# Nanobody substitutions against a class I SAM-dependent methyltransferase

A phenylalanine on a helix near the target's N-terminus is the landmark of this site, and several side chains of the starting nanobody gather around its ring. The target is a class I SAM-dependent methyltransferase from Gammaproteobacteria. All structures and outcomes here are computed predictions, plausible but not verified by measurement.

Target sequence: MAQQTNVAKFFEQWEIYQSVIVNNYMFHSEIVDIVTNEIDRFESLSILDLGCGDAYVVGKSITGDKKVDYHGVDISNASLQFARENLQGINGAATLINNDFVAELENIHRAFDIIISGYTLHHLEAEDKKRFFSSVAGVLAERGVFIFYDIEKEPKETPADFNERCCNIVANRWVSLGKKGTENTTTHMKESDKPETEAFHREGMKKAGLSAIRKVFRDKDDRYSVYIAERN

Starting nanobody: DVQLVESGGGLVQAGGSLGLSCAASGTISKYNAMGWYRQAPGKQREMVATSIGRGALEYADSAKGRFTISRDNAKNTVYLQMNSLKPEDTAVYYCNYLGITPTGKRGEYWGQGTQVTVSS

Backbone model:
Amino acid sequence: MAQQTNVAKFFEQWEIYQSVIVNNYMFHSEIVDIVTNEIDRFESLSILDLGCGDAYVVGKSITGDKKVDYHGVDISNASLQFARENLQGINGAATLINNDFVAELENIHRAFDIIISGYTLHHLEAEDKKRFFSSVAGVLAERGVFIFYDIEKEPKETPADFNERCCNIVANRWVSLGKKGTENTTTHMKESDKPETEAFHREGMKKAGLSAIRKVFRDKDDRYSVYIAERN
Amino acid sequence: DVQLVESGGGLVQAGGSLGLSCAASGTISKYNAMGWYRQAPGKQREMVATSIGRGALEYADSAKGRFTISRDNAKNTVYLQMNSLKPEDTAVYYCNYLGITPTGKRGEYWGQGTQVTVSS
Repeated sequence: MAQQTNVAKFFEQWEIYQSVIVNNYMFHSEIVDIVTNEIDRFESLSILDLGCGDAYVVGKSITGDKKVDYHGVDISNASLQFARENLQGINGAATLINNDFVAELENIHRAFDIIISGYTLHHLEAEDKKRFFSSVAGVLAERGVFIFYDIEKEPKETPADFNERCCNIVANRWVSLGKKGTENTTTHMKESDKPETEAFHREGMKKAGLSAIRKVFRDKDDRYSVYIAERN
Repeated sequence: DVQLVESGGGLVQAGGSLGLSCAASGTISKYNAMGWYRQAPGKQREMVATSIGRGALEYADSAKGRFTISRDNAKNTVYLQMNSLKPEDTAVYYCNYLGITPTGKRGEYWGQGTQVTVSS
């Protein structure tokens, strides 16, 4: 039996990710519009992108001749190679850091105008999520904004109920994944996803010292939310 | 479709060096990896080195410290510099291309292989 390589494993997951993007299954188009609107408030800015992947969202959100000091953190060196390509034309600089984003965030000793965390927090335990929000508040510039998007369960759902409901949507409506992609995606969700409620997210951000917390997007099937918060 | 054109290979004495190259042409996807695999007689094909973007992603343990993968993205060409060659490096070396199409589907392509023979 031939050993499956790390590159093959990466591309199996990357195929799923690209299908999700192309088909807008997780509303990346709406998220890009929201991030673009926040970036457009600045003539120049610094961005911290936590769990950046290939920097798809931010790469699509930088318009015009904005001067951008971009910092992206991701555990996947392979994803960061693609991020470098996606950011190649920005006016400014891109710093890509291969590290765990929770660990890297605790080592940052400067402030950023926009901090983004997208579809990354749901893997953490609840206490680690609370610490994450506090760390974000600590590196957010005055007048800066935190953009947070992730899965978000309804108050009456258990995490298992939410994950099963989302798995059913994947199995029935994400047809481009095929059988193997669907199985891989739903297995990962059941094993790894730790959804929280709106109340949990708002309270965590509020206790961290973030303010003016706004939910600016909720999908029609009540699975994903986008928040914008400011520093106190 | 992607076509792979390999060059290099040949006979070299133990301790010597050899460079391989592989150029990809055709419909080259934005998201792709290129790499080198090898197959010795009677053995399974094994990874030697892989590259994503502009850098190395992974080396087999047997290649670390002796082999260097590099890539020229303008030419869509991957290189394998093999130094300190040993008789056990004797194998057919295959170029591999793995990409994601615009529709989000995986495509995998292989070169025809080039023989590397390391004499003692």

Numbering runs sequentially along each chain, with no antibody scheme, making that phenylalanine target F11. Every substitution is in the binder and is made on the working design, meaning the best one so far.

## N32->Q

Binder N32, in CDR1, only grazes target F11 and F82. After N32->Q, the binder is predicted to hold the target far more loosely than the working design does. No reliable pose emerges. Glutamine keeps the amide and adds just a methylene, so there may be little room here.

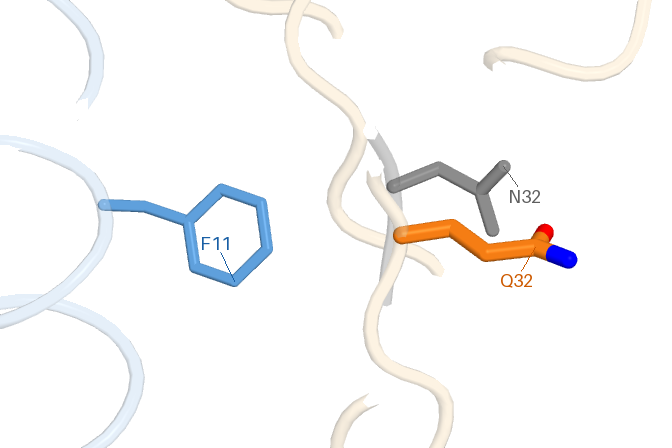
N32->Q beside target F11, with the old side chain in gray, the new one in orange and the target in blue. Only one of the repeated predictions is pictured each time, with dashes for its possible hydrogen bonds; the text goes by what most predictions agree on, which may be fewer bonds.

## Y31->N/I100->Y

Y31 in CDR1 rests against target W14, Q18 and F82 and hydrogen bonds to D54, while I100 in CDR3 lies against target F11, E15 and Q18. The modelled Y31->N/I100->Y form performs far worse than the working design. Its placement is uncertain. Losing a ring at 31 or crowding the helix at 100 could be responsible, and this variant cannot separate them.

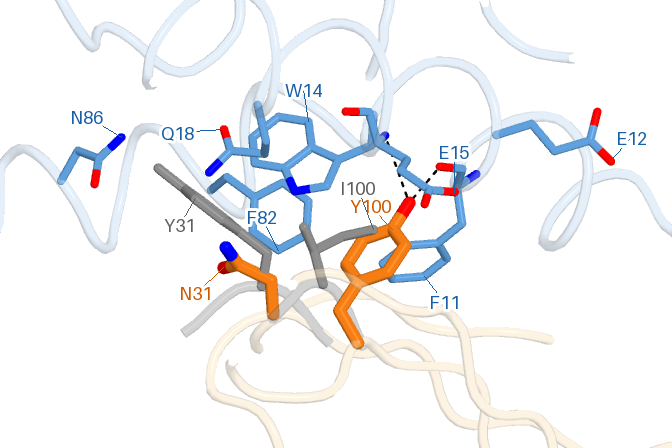
Y31->N/I100->Y with target F11, W14, E15, Q18 and F82.

## Y31->I

Here Y31, the neighbor of target W14 and F82 and partner of D54, changes alone. The Y31->I variant is predicted to be a worse binder than the working design. It has no dependable pose, but a short, branched side chain probably lacks tyrosine's reach, and it offers no hydrogen bond.

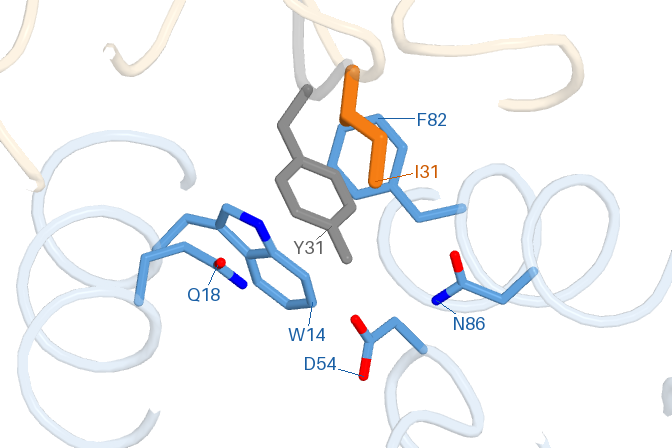
Y31->I laid onto the earlier pose, with target W14, Q18, D54, F82 and N86.

## Y31->K

Lysine now replaces the tyrosine that spans target W14, Q18, F82 and D54. For Y31->K, the prediction is no gain and no loss, so Y31 stays.

K31 lies along target W14 and F82 and hydrogen bonds to target N86, while binder K30 loses its own bond to N86. Lysine and tyrosine share a long nonpolar stretch and a polar tip, a combination missing from isoleucine and asparagine that may matter more than aromaticity.

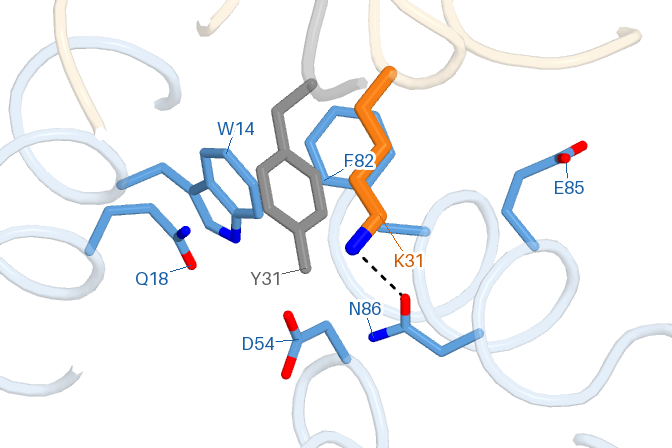
Y31->K among target W14, Q18, D54, F82 and N86.

## I52->H

I52 in CDR2 nestles among target F10, A78, Q81 and F82. I52->H is a large predicted loss for binding. The variant cannot be placed with confidence. A polar, flat imidazole is probably a poor match for this largely nonpolar patch.

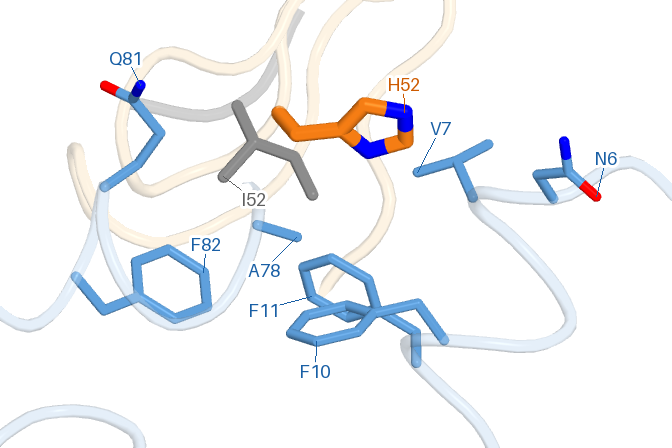
I52->H laid onto the earlier pose, near target F10, A78, Q81 and F82.

## G104->K

G104 in CDR3 brushes target E15 and Q18. After G104->K, the binder is expected to grip the target more loosely than the working design does.

K104 finds no lasting partner, and binder R106 loses its salt bridge to target E15. A positive charge near a glutamate looks attractive, but this one may disturb the loop and cost an existing ion pair.

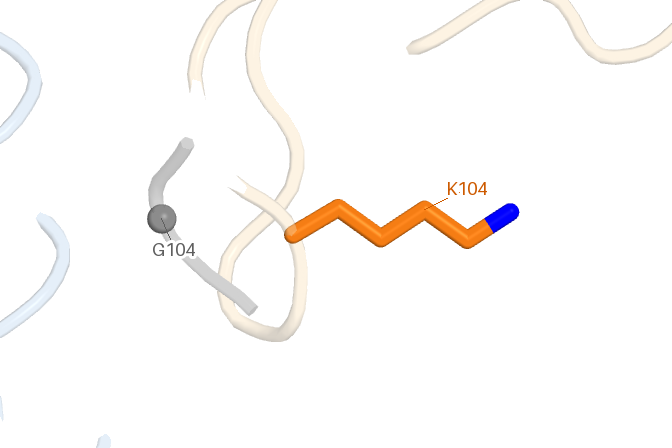
G104->K with the old binder laid onto the new pose and no target residue near enough to draw.

## R106->Y

R106 in CDR3 leans on target F11 and E15, forms salt bridges with E12 and E15, and hydrogen bonds to E15 through its own backbone. In the prediction, the R106->Y form performs far worse than the working design. There is no trustworthy pose. Losing the charge may hurt, and a rigid ring may not fit where a flexible chain does.

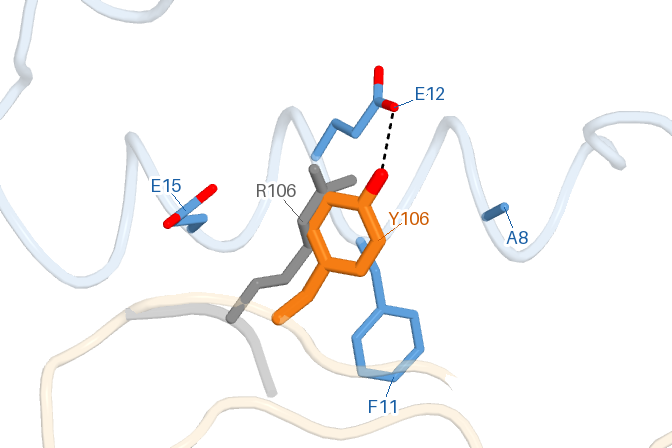
R106->Y with target A8, F11, E12 and E15.

## L57->W

L57 in CDR2 contacts target V7. The L57->W variant is a better predicted binder than the working design and takes its place.

W57 keeps target V7 and extends to N6 and A78. The broad indole probably covers surface that leucine cannot reach.

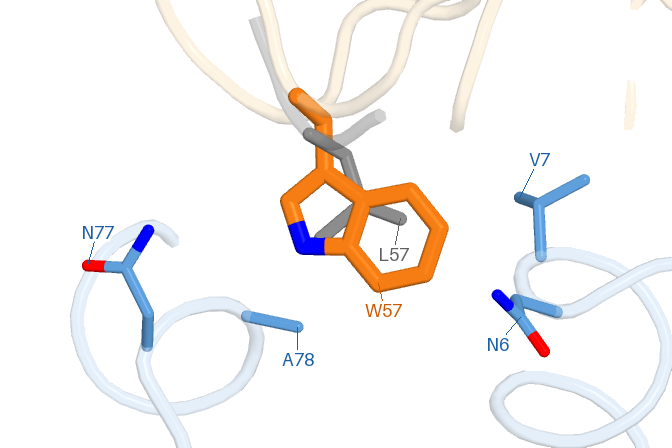
L57->W with target N6, V7, N77 and A78.

## R106->I

With W57 in place, binder R106 lies against target F11, E12 and E15, holding E15 by both a salt bridge and a backbone hydrogen bond. R106->I is one to drop, with weaker predicted binding than the working design.

I106 preserves the packing and the backbone bond, but the salt bridge goes. Elsewhere, binder I52 gains contact with target F10, and binder W57 loses target N6. The missing charge is a plausible cause, though not the only change.

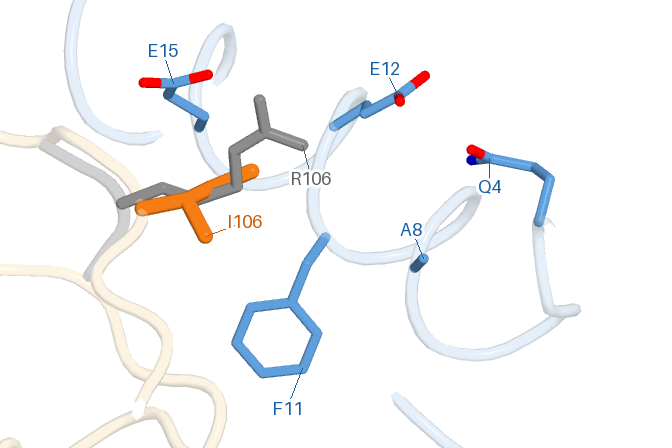
R106->I with target A8, F11, E12 and E15.

## G104->A/R106->I

Binder G104 skims target E15, Q18 and V22, and binder R106 again starts against F11, E12 and E15. G104->A/R106->I is a predicted gain for binding, and both substitutions join W57 in the working design.

A104 settles against target Q18 and S19, I106 retains the packing and backbone bond, and binder I52 picks up target V7 and F10. Since R106->I alone is a loss, alanine makes the difference in this background, perhaps by filling a gap or steadying the loop. G104->A is never tried alone, so whether it needs I106 is unknown.

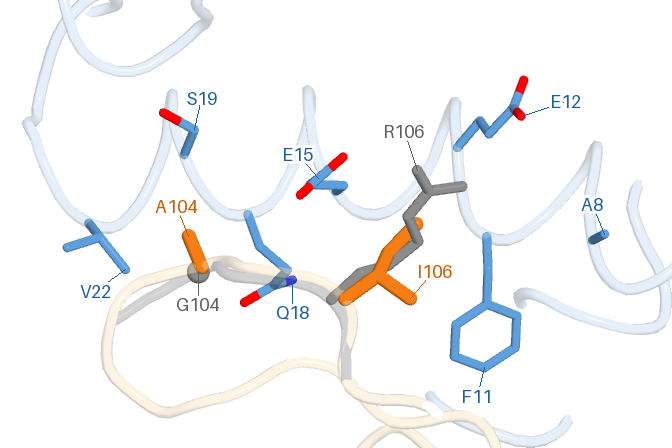
G104->A/R106->I with target F11, E12, E15, Q18, S19 and V22.

## A104->L

Binder A104 sits on target Q18 and S19. After A104->L, the binder is predicted to hold on about as tightly as the working design does, so alanine stays.

L104 reaches target V22 instead, while binder L98 loses contact with target F11. The extra bulk seems to trade one contact for another.

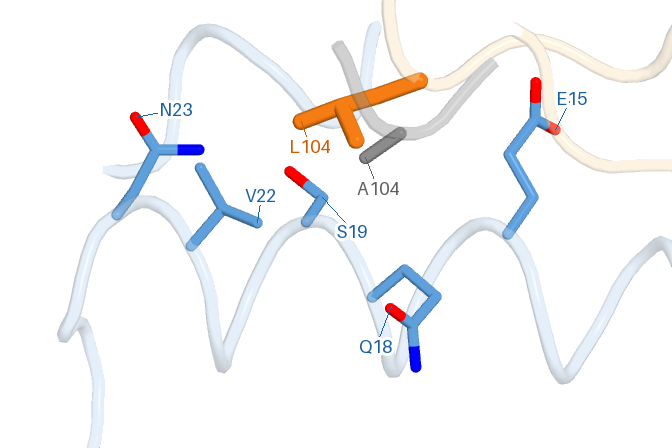
A104->L with target E15, Q18, S19, V22 and N23.

## R54->L

R54 in CDR2 forms a salt bridge with target E85 in the starting design, but by now only grazes Q81, E85 and Q88. The modelled R54->L form performs on a par with the working design, which keeps arginine.

L54 makes just a glancing contact with target Q81. This position apparently contributes little at this stage.

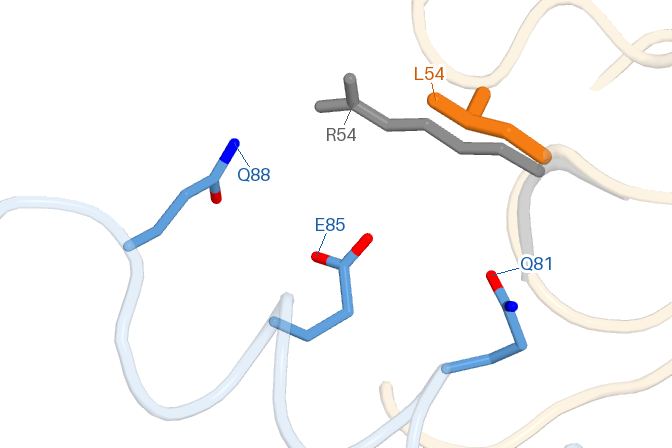
R54->L with target Q81, E85 and Q88.

## I106->Y

Binder I106 covers target F11, E12 and E15, with its backbone bonded to E15. The I106->Y variant is expected to be a far worse binder than the working design.

No convincing pose results. Tyrosine now fares badly in two backgrounds, and this time no charge is removed, which points to the ring's size or shape as the problem.

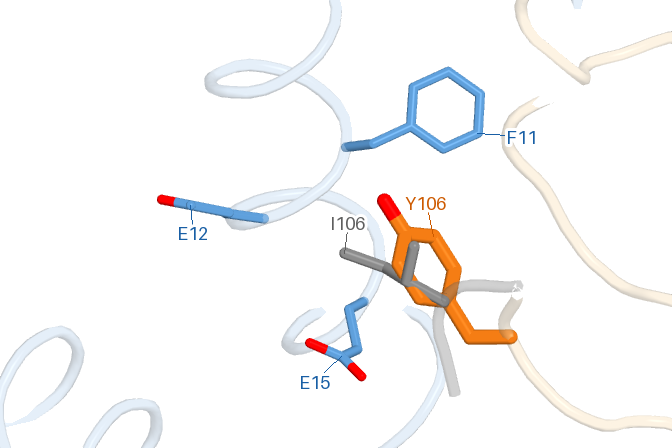
I106->Y laid onto the earlier pose, with target F11, E12 and E15.

## G107->A

G107 in CDR3 has no persistent contact with the target. G107->A is a keeper: it is predicted to bind better and enters the working design.

A107 has no persistent contact either, and binder I52 loses target V7, so the contacts do not explain the gain. Alanine might restrict the loop to a useful shape.

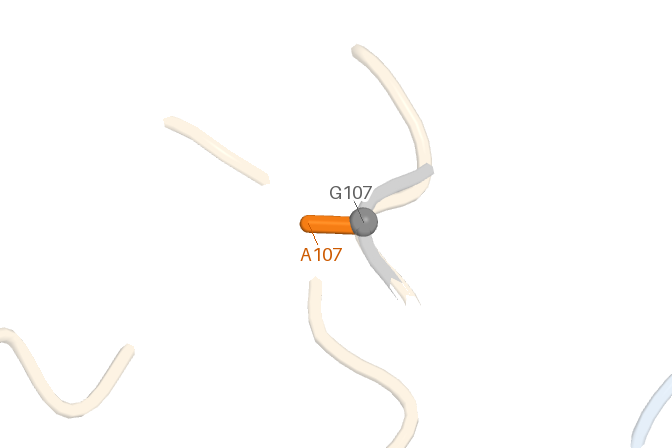
G107->A, with no target residue close enough to draw.

## L98->I/K105->N

In CDR3, L98 touches target V7 and F11, and K105 hydrogen bonds to the backbone of target S176. L98->I/K105->N is computed to be binding-neutral and is not carried forward.

I98 keeps only target F11, N105 merely brushes target E15, and binder I52 loses target Q81. The lost contacts may be dispensable, although opposing effects of the two substitutions cannot be excluded.

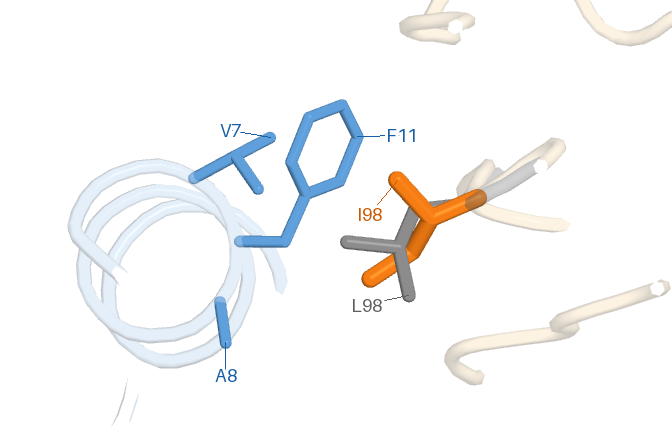
L98->I with target V7, A8 and F11.

## The final design

The best design carries L57->W/G104->A/R106->I/G107->A. It is predicted to bind far better than the start, with a confidently modelled interface.

Final nanobody: DVQLVESGGGLVQAGGSLGLSCAASGTISKYNAMGWYRQAPGKQREMVATSIGRGAWEYADSAKGRFTISRDNAKNTVYLQMNSLKPEDTAVYYCNYLGITPTAKIAEYWGQGTQVTVSS

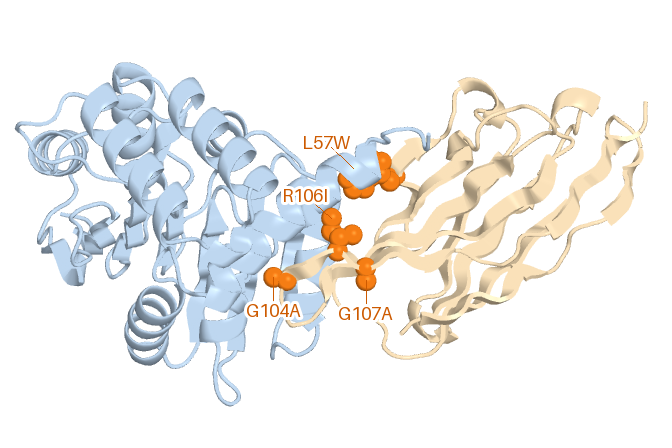
The final complex, with the target in pale blue, the binder in pale orange and the changed side chains as orange spheres.

## What this target wants

The predictions favor nonpolar cover for target F11, supplied by binder A33, L98, I100 and I106. Beside it, they favor a long side chain with a polar tip at 31, against target W14 and F82. In CDR2, they favor isoleucine at 52 for the target's F10 and F82 patch, and a broad tryptophan at 57, which ends up against target N6 and F10. Hydrogen bonds from binder K30, E58 and K105 to target N86, N6 and S176, respectively, complete the edges, though those from K30 and K105 appear replaceable or dispensable.

In CDR3, the predictions favor alanine over glycine at 104 and 107, with isoleucine at 106 paying off only alongside the change at 104. Lysine at 31 and leucine at 54 or 104 are tolerated without further gain. They disfavor glutamine at 32, isoleucine at 31, histidine at 52, lysine at 104, tyrosine at 106 and the Y31->N/I100->Y pair.